The binder, a nanobody, covers a helical surface and nearby loops on its target, a bacterial transcriptional activator domain-containing protein from Pseudomonadota. All structures and binding effects here are computed rather than measured, and may be mistaken.

Target sequence: MFDLQQLPVSVPATDEHRNYPLHIYTLGRFSVSRGIEPIRFARKAQHRPLELLKVLVALGGREVATDQLAMALWPESEGDEAYNAFEITLHRLRRLVGVDKALVLSNGLLTLDNQLCWVDVWAFEQATGQAEALLNSSQPDPDELAILSSRLLSLYHGHFLGRETPEPWSISLRERLRSKFLRHLMDVARHWERVGRHEAAIQCYLKGLEVDDLAEIFYQRLMVCYHQLGRRSEALAVYRRCRTTLSLILSITPSAATEAIHRRLI

Starting nanobody: EVQLVESGGRLVRTGGSLRLSCAASGSISSLFSIGWFRQAPGKEREVVALIFIIFGAIWHADFVKGRFTISRDNAKNTVYLQMNSLKPEDTAVYYCAAAREFLDFDYWGQGTQVTVSS

The predicted pose of the binder on its target:
């Protein structure tokens, strides 16, 4: 289709995404595609094989011990029973995804092959690493940074596994990815503020509030950015949103720091 | 949904200039990126220039460096390609395209022909 190899090296190519036989989406929802066609999960019997895939991704997807996977899926079963169930479940998972060698079991370690499988968590981790390296450079290219940040926004649709009830095996990754995303938004937005690009900073802070509408620091930075742009009414609207949200959800009022910013606006 | 309509393609002599326009129906602000592609006869479609909407990043392909400039007018909901120092090898059908997801171009205009004569 399109050859995007001419884009800057820091921009992940859409062609790379389309070249994988298997695509696994976990950020904000759970979905699996074979090529571009979603795999339908209509039957109850497919729940356990899909849970194995979710646990495998949650544990990194590379050389994951079968005992660890079995313990996550069957925590109350005895060793032989759990392993037997694991083998049956892995067989069903392989048939469900239908991509030869996507799931490699070797020496008691299960691997999701990174040449056959595209996983949004892996793309997200790679993109955050690239963005962090760029921000640590002496003069980050603003277009390259903006492209990387746009990539991360397109990858992070919400919590790992979305609105599914969090399982013990998923909580650590879920919180780590959320913290990475929010830290990225803060770091990029502070960079935009330092170089005078307040509109770009505002976009980052607004996205941050979509993920965590209790993060008072994002409200504070938004108010400052709008004020710098002469958009006083919008800065006041942000304060009101902060006050309402903190009152409704936490039964508290804004911090002294937030009130100090508000006083400068009135 | 976004609909894209290109205009401005015509015959131009080598060294000349031309501005293409892409009128969008629907909100550009909901797009991830929008820009220009081209396809010369017998060749694959290739990306010329892009705007990444959220943060306003602009990207131009190396083969147009210094000669072409992409821009937009938010009030008119329109994207432009200013083409200067045109060469015969710039002869192609130019397409406006937009993506809602990172570099996944789902929306395409009908194309506008640019012909650069010697």
């Amino acid at each position: 289709m399109f050859d995007l190899q001419q884009l800057p090296v820091s921009v992940p190519a859409t062609d790379e995404h389309r070249n994988y036989p298997l695509h696994i989406y976990t950020l904000g929802r759970f979905s699996v595609s074979r090529g571009i066609e979603p795999i339908r999960f209509a039957r109850k019997a497919q729940h356990r094989p899909l849970e194995l895939l979710k646990v495998l991704v949650a544990l990194g997807g590379r050389e994951v011990a079968t005992d660890q996977l079995a313990m996550a899926l069957w925590p109350e079963s005895e060793g032989d029973e759990a392993y037997n169930a694991f083998e049956i479940t892995l067989h069903r998972l392989r048939r469900l995804v239908g991509v030869d060698k996507a799931l490699v079991l070797s020496n008691g370690l299960l691997t999701l092959d990174n040449q056959l499988c595209w996983v949004d968590v892996w793309a997200f981790e790679q993109a955050t690493g690239q963005a962090e390296a760029l921000l640590n450079s002496s003069q980050p290219d603003p277009d390259e940074l903006a492209i990387l940040s746009s990539r991360l926004l397109s990858l992070y649709h919400g919590h790992f596994l979305g609105r599914e009830t969090p399982e013990p095996w998923s909580i650590s990754l879920r919180e780590r990815l959320r913290s990475k995303f929010l830290r990225h938004l803060m770091d990029v937005a502070r960079h935009w503020e330092r170089v005078g690009r307040h509109e770009a900073a505002i976009q980052c802070y607004l996205k941050g509030l979509e993920v965590d509408d209790l993060a008072e620091i994002f409200y504070q930075r938004l108010m400052v950015c709008y004020h710098q742009l002469g958009r006083r009414s919008e800065a006041l609207a942000v304060y009101r949103r902060c006050r309402t949200t903190l009152s409704l959800i936490l039964s508290i009022t804004p911090s002294a720091a937030t009130e100090a910013i508000h006083r400068r606006l009135i | 949904e976004v609909q894209l309509v290109e205009s401005g393609g015509r015959l131009v002599r080598t060294g000349g200039s031309l501005r293409l326009s892409c009128a969008a129906s629907g909100s550009i602000s909901s797009l991830f990126s929008i820009g220009w592609f081209r396809q010369a006869p017998g060749k694959e479609r290739e990306v010329v220039a892009l705007i990444f909407i959220i943060f306003g990043a602009i990207w131009h392909a190396d083969f147009v460096k210094g000669r072409f400039t992409i821009s937009r007018d938010n009030a008119k909901n329109t994207v432009y390609l200013q083409m200067n120092s045109l060469k015969p090898e710039d002869t192609a059908v130019y397409y406006c395209a937009a993506a809602r997801e990172f570099l996944d171009f789902d929306y395409w205009g009908q194309g506008t022909q640019v012909t650069v004569s010697s």

Initially, the binder's three recognition loops, CDR1 to CDR3, gather around the target helix spanning Asp143 to Ser154, with further contacts near the target's N terminus and around its Gln203. Each round makes one binder mutation and compares it with the reference, the best design so far.

## Round 1: position 55

In CDR2, p.Phe55Glu is predicted to diminish binding sharply. The phenylalanine rests between helices, against target residues including Ala146, Leu153 and Cys204, whereas the glutamate variant cannot be placed reliably. Burying a charge in this largely nonpolar spot is probably costly. The starting design remains the reference.

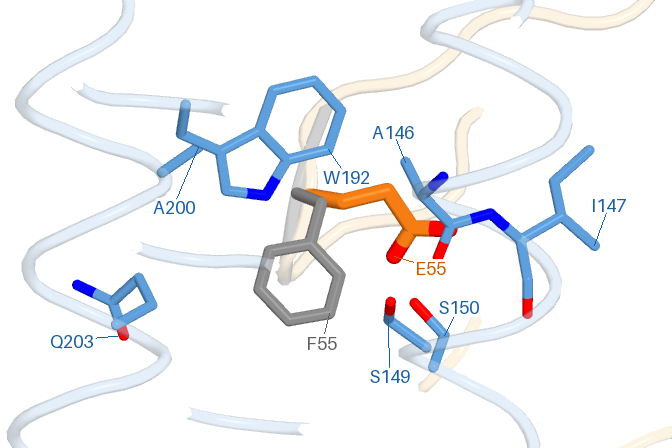
The p.Phe55Glu variant is overlaid on the earlier pose, with the old side chain gray, the new one orange and target residues, including Ala146, Ser150 and Gln203, blue. Each close-up shows one of several predicted models, with close polar atoms joined by dashes; a bond that most other predictions lack is treated as absent in the text.

## Round 2: position 54

Next door, p.Ile54Val scores level with the reference. The shorter side chain meets target Gln203 instead of Leu153, and binder Asp104 loses its salt bridge to target Arg18. A smaller hydrophobic residue seems acceptable, but isoleucine stays.

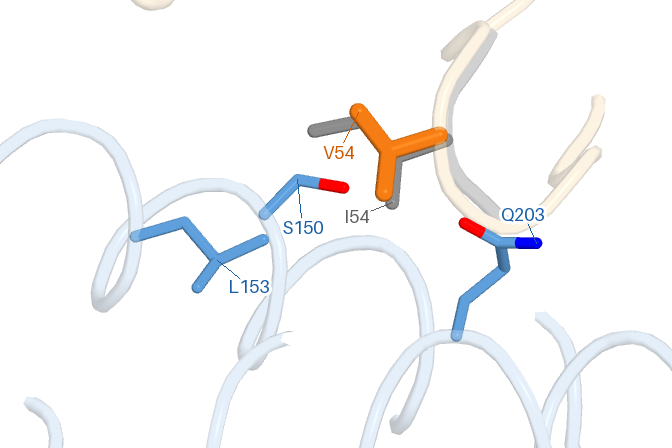
Mutation p.Ile54Val beside target Ser150, Leu153 and Gln203.

## Round 3: position 32

The CDR1 mutation p.Phe32Asn is predicted to boost binding. A ring lying against target Ser150 and Ser154 gives way to an amide that hydrogen-bonds to the Ser150 backbone, while binder Glu101 gains a hydrogen bond to Ser154. A compact polar group likely suits these serines better. This variant becomes the reference.

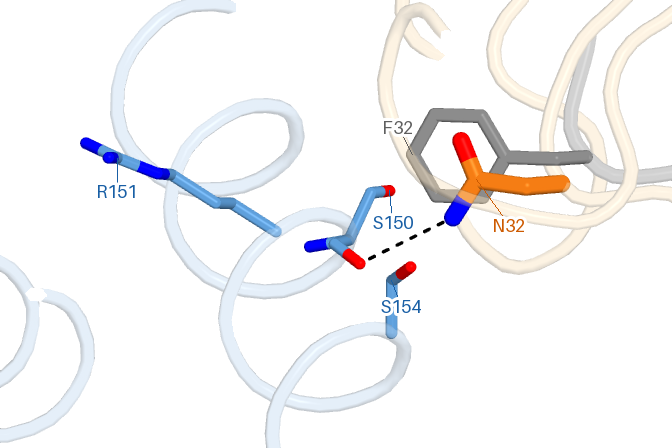
Mutation p.Phe32Asn with target Ser150, Arg151 and Ser154.

## Round 4: position 101

In CDR3, p.Glu101Leu is expected to hurt binding and is dropped. Glutamate hydrogen-bonds to target Ser154 and His157, while leucine, lacking polar side-chain atoms, only grazes Ser154. The missing bonds probably matter, though the binder also shifts and its Trp59 leaves target Ile147.

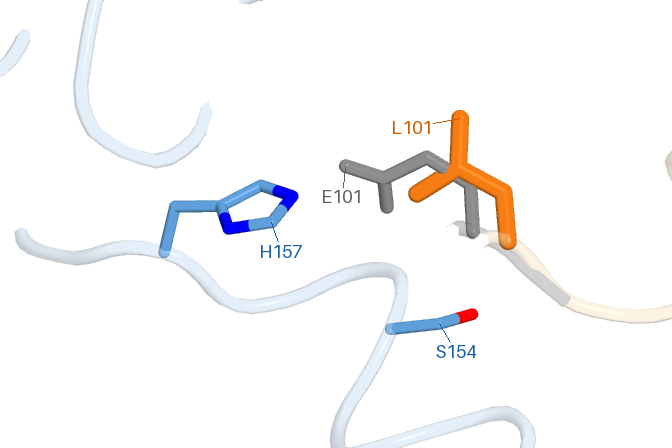
Target Ser154 and His157 near p.Glu101Leu.

## Round 5: position 57

With p.Ala57Gly in CDR2, the design scores far above the reference and replaces it. Alanine sits against target Asp143, whereas glycine just brushes Asp143 and Ala146. The binder resettles, and its Ile58 gains a backbone hydrogen bond to Asp143. Removing the methyl group may provide the room or flexibility for that bond.

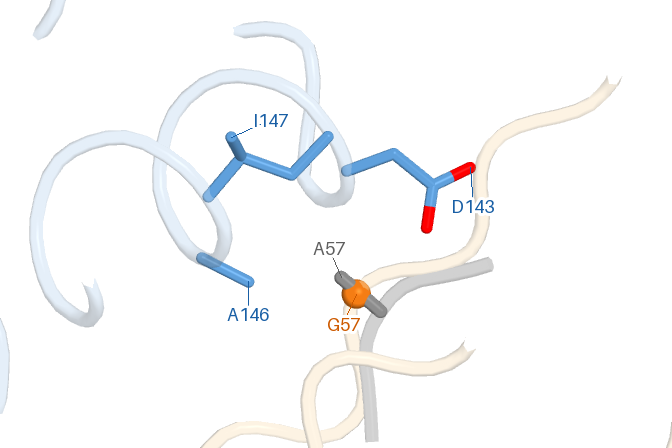
Mutation p.Ala57Gly facing target Asp143, Ala146 and Ile147.

## Round 6: position 102

Enlarging a CDR3 ring through p.Phe102Trp leaves predicted binding essentially unchanged. Phenylalanine contacts target Ile147, Ser150 and Arg151, with a backbone hydrogen bond to Ser154; tryptophan lies against Ser150, Arg151 and Ser154. Binder Phe55 gains contact with target Trp192, but binder Asn32 and Glu101 lose their hydrogen bonds. Gains and losses may cancel, and phenylalanine stays.

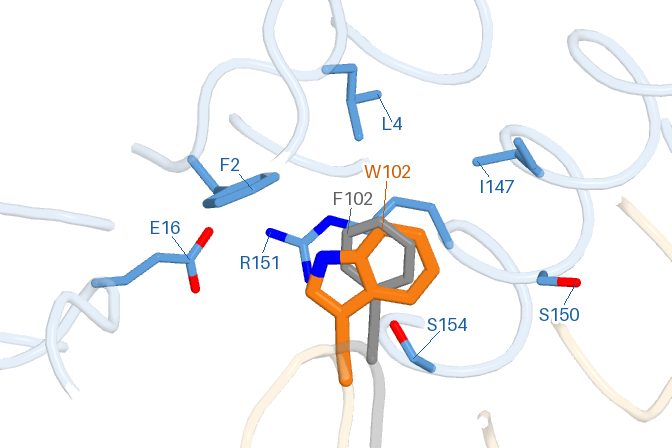
Mutation p.Phe102Trp among target Ile147, Ser150, Arg151 and Ser154.

## Round 7: position 55

The p.Phe55Trp variant scores far below the reference and is discarded. Phenylalanine fits among target Ala146, Leu153, Cys204 and their neighbours, but tryptophan yields no dependable binding arrangement. Together with the glutamate result, this suggests a site sensitive to both size and polarity.

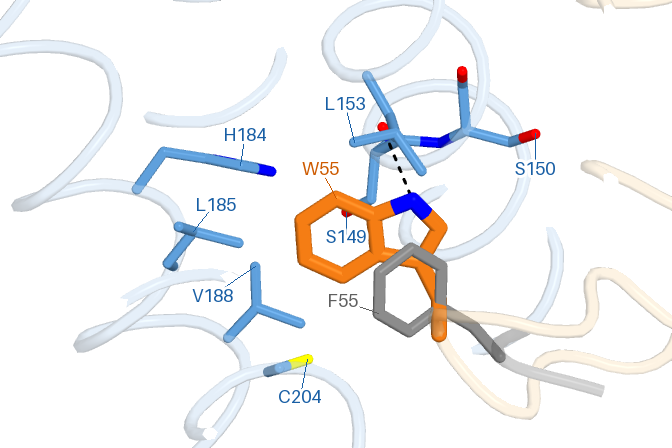
Target Ser149, Leu153, Val188 and Cys204 around p.Phe55Trp.

## Round 8: position 52

The CDR2 mutation p.Phe52Thr is expected neither to help nor to hurt. In a shifted pose, threonine preserves contact with target Ile147 and Ser150 and adds a hydrogen bond to the serine, perhaps compensating for the lost ring. The reference stands.

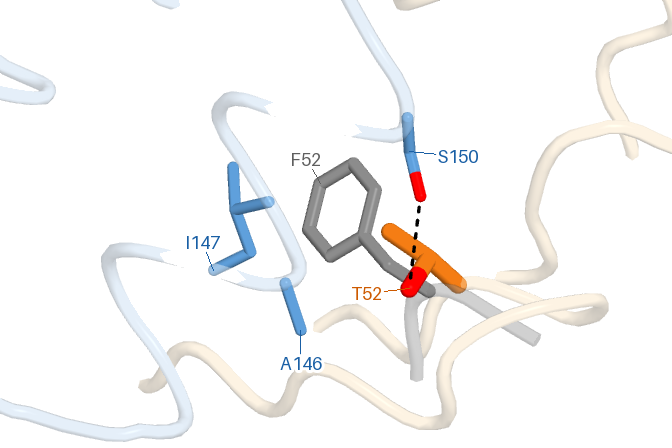
Mutation p.Phe52Thr beside target Ala146, Ile147 and Ser150.

## Round 9: position 102

Introducing p.Phe102Arg is predicted to diminish binding greatly. The reference's ring lies across target Ile147, Ser150 and Arg151, but the variant has no trustworthy placement. Lost aromatic packing and a positive charge near Arg151 are plausible causes. Phenylalanine is retained.

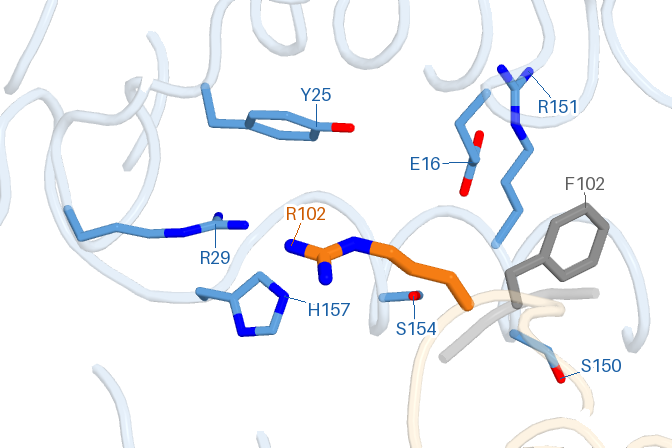
The p.Phe102Arg variant overlaid on the earlier pose, with target Glu16, Arg151 and Ser154.

## Round 10: position 54

With p.Ile54Phe, the design ties with the reference, which is kept. The ring retains isoleucine's contacts with target Leu153 and Gln203 and reaches Cys204 and Lys207. The binder moves, bringing its Phe55 against target Val188. Broader contact evidently need not improve predicted binding.

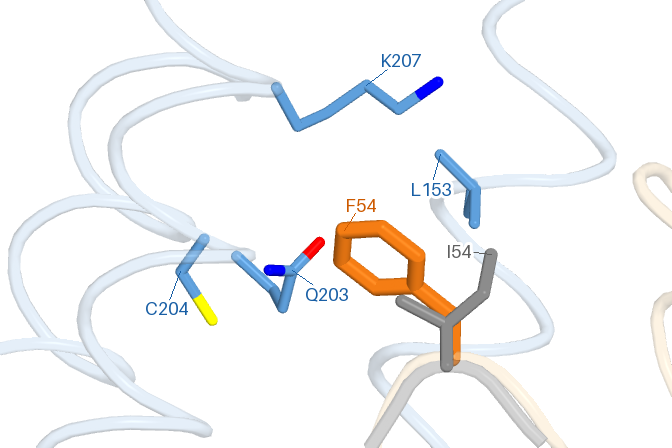
Mutation p.Ile54Phe with target Leu153, Gln203, Cys204 and Lys207.

## Round 11: position 58

The CDR2 mutation p.Ile58Thr is predicted to be neutral and is not adopted. Both residues hydrogen-bond to target Asp143 through the backbone, which may explain the tolerance. As the pose adjusts, binder Trp59 and Phe102 pick up target Leu4 and Phe2, respectively, while binder Ile54 loses target Gln203.

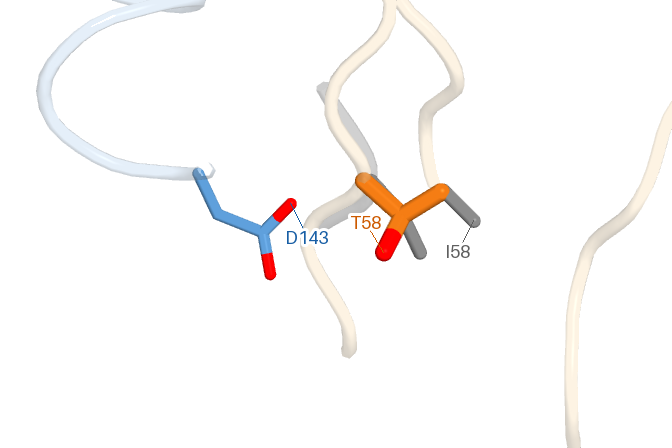
Target Asp143 next to p.Ile58Thr.

## Round 12: position 54

The p.Ile54Asn variant scores below the reference, so isoleucine remains. Asparagine still touches target Leu153 but no longer Gln203. Since valine and phenylalanine are both tolerated, polarity is a likelier problem than size.

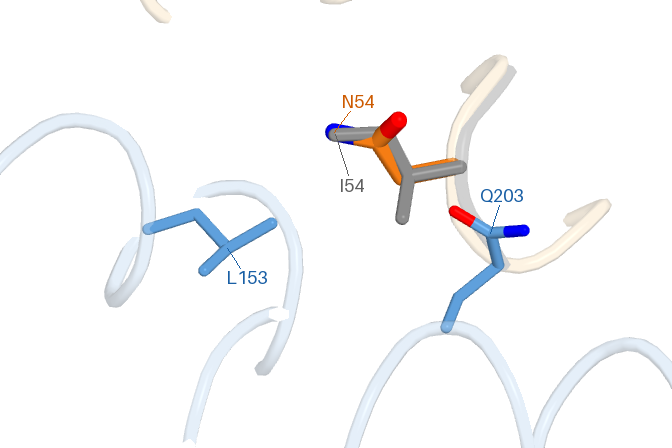
Mutation p.Ile54Asn near target Leu153 and Gln203.

## Round 13: position 57

Adding a side chain through p.Gly57His is expected to hurt binding severely. Glycine skims target Asp143 and Ala146, and with histidine no convincing complex emerges. The ring probably obstructs this close approach, and glycine is kept.

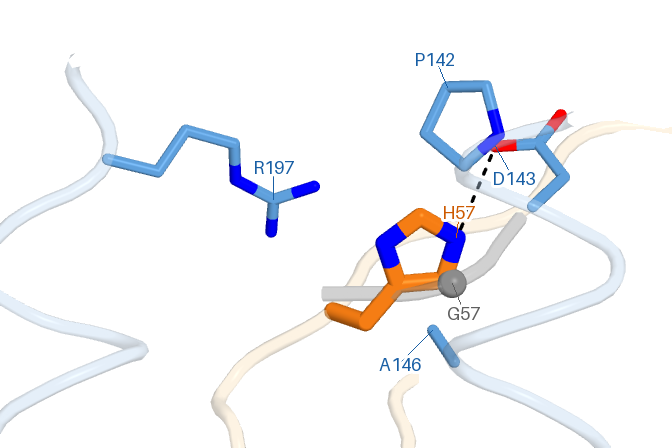
Mutation p.Gly57His with target Pro142, Asp143, Ala146 and Arg197.

## Round 14: position 32

Back in CDR1, p.Asn32Glu is predicted to diminish binding and is set aside. Glutamate still hydrogen-bonds to target Ser150, whose backbone asparagine engages, but binder Glu101 and Phe102 lose their bonds to target Ser154. The longer, charged side chain may disturb the surrounding network.

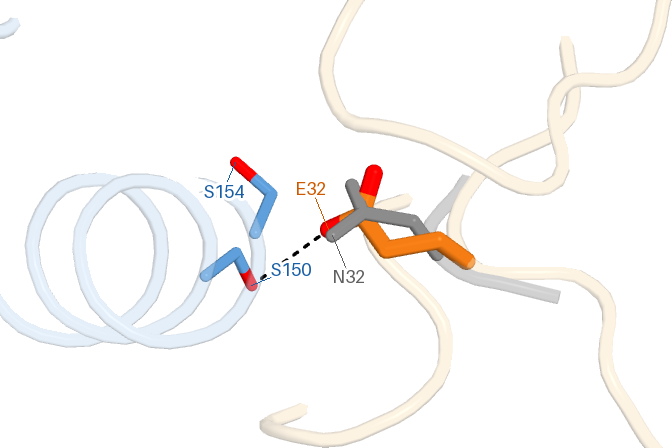
Target Ser150 and Ser154 beside p.Asn32Glu.

## Round 15: position 53

The CDR2 variant p.Ile53Pro scores above the reference and takes its place. Neither residue touches the target consistently, and binder Ile54 loses contact with target Gln203, so the contacts do not explain the gain. Proline restricts the backbone and might steady a useful loop shape.

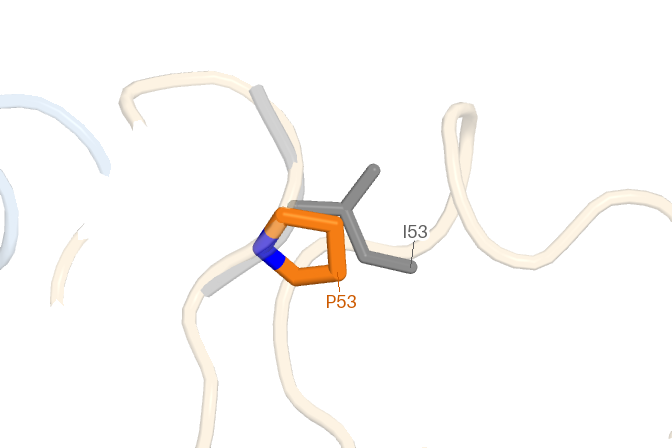
Mutation p.Ile53Pro, with no target residue near enough to draw.

## Round 16: position 59

Further along CDR2, p.Trp59Ile is expected to hurt. Tryptophan spans Leu7, Pro8 and Val11 of a target loop; isoleucine keeps only Pro8 and adds target Ile147. New links from binder Asn32 to target Ser154 and from binder Phe55 to target Leu185 apparently cannot replace the broad ring, so tryptophan stays.

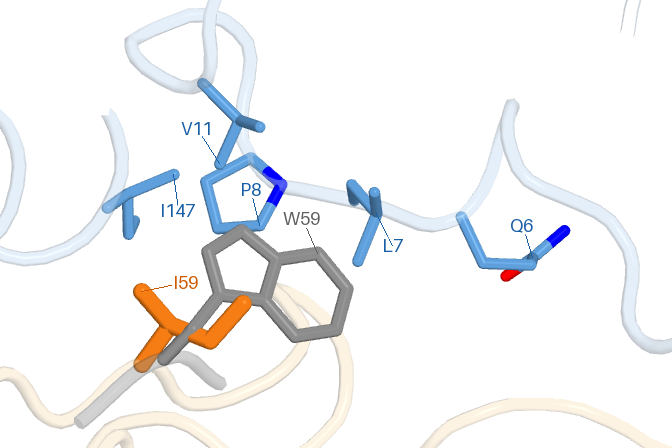
Mutation p.Trp59Ile among target Leu7, Pro8, Val11 and Ile147.

## Round 17: position 57

With p.Gly57Trp, the design scores far below the reference and is rejected. Glycine's light touch on target Asp143 and Ala146 gives way to an uncertain placement. Alanine, histidine and tryptophan all trail glycine, suggesting there is little room for any side chain.

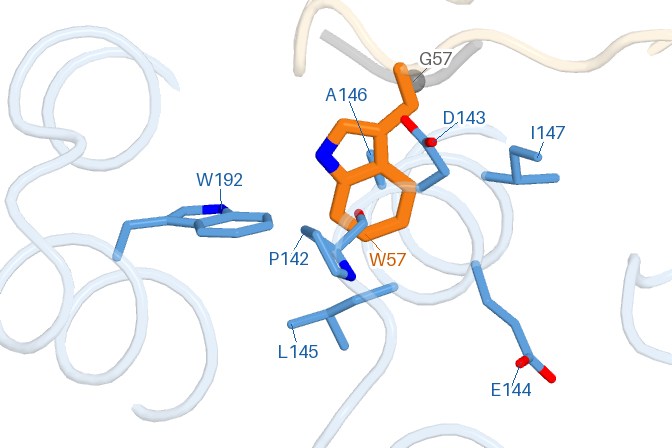
The p.Gly57Trp variant overlaid on the earlier pose, with target Asp143, Ala146 and Trp192.

## What the predictions favor

The best design overall carries p.Phe32Asn, p.Ile53Pro and p.Ala57Gly. It scores far above the start, and its interface is modelled with confidence.

Final nanobody: EVQLVESGGRLVRTGGSLRLSCAASGSISSLNSIGWFRQAPGKEREVVALIFPIFGGIWHADFVKGRFTISRDNAKNTVYLQMNSLKPEDTAVYYCAAAREFLDFDYWGQGTQVTVSS

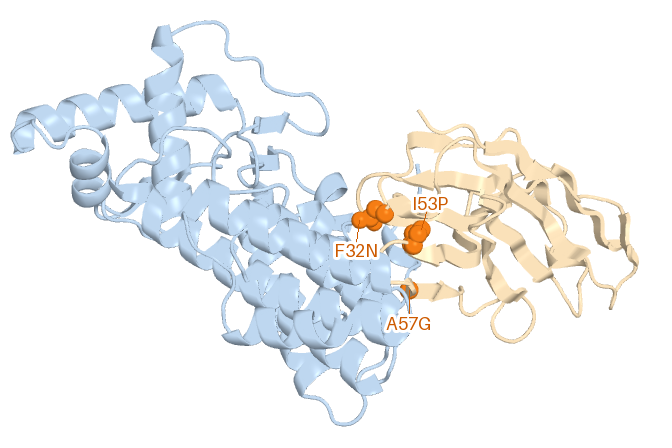
The final complex, with the target pale blue, the binder pale orange and side chains that differ from the start as orange spheres.

The predictions favor aromatic anchors on the binder: Phe55 between the target's helices, Phe102 against target Ile147 and Arg151, and Trp59 across the loop around target Pro8. Binder Phe37, Val47, Leu103 and Phe105 also cover nonpolar residues near the target's N terminus, although no round tests them.

Beside these anchors, the preferred polar residues are binder Asn32, bonding to the backbone of target Ser150, and binder Glu101, bonding to target Ser154 and His157. CDR2 does best with proline at 53 and glycine at 57, the latter apparently letting the backbone at 58 reach target Asp143. Binder position 54 accepts hydrophobic residues of several sizes, while 52 and 58 tolerate threonine.

In the binder, the predictions argue against phenylalanine or glutamate at 32, asparagine at 54, isoleucine at 59 and leucine at 101. They argue most strongly against glutamate or tryptophan at 55, arginine at 102 and a bulky side chain at 57.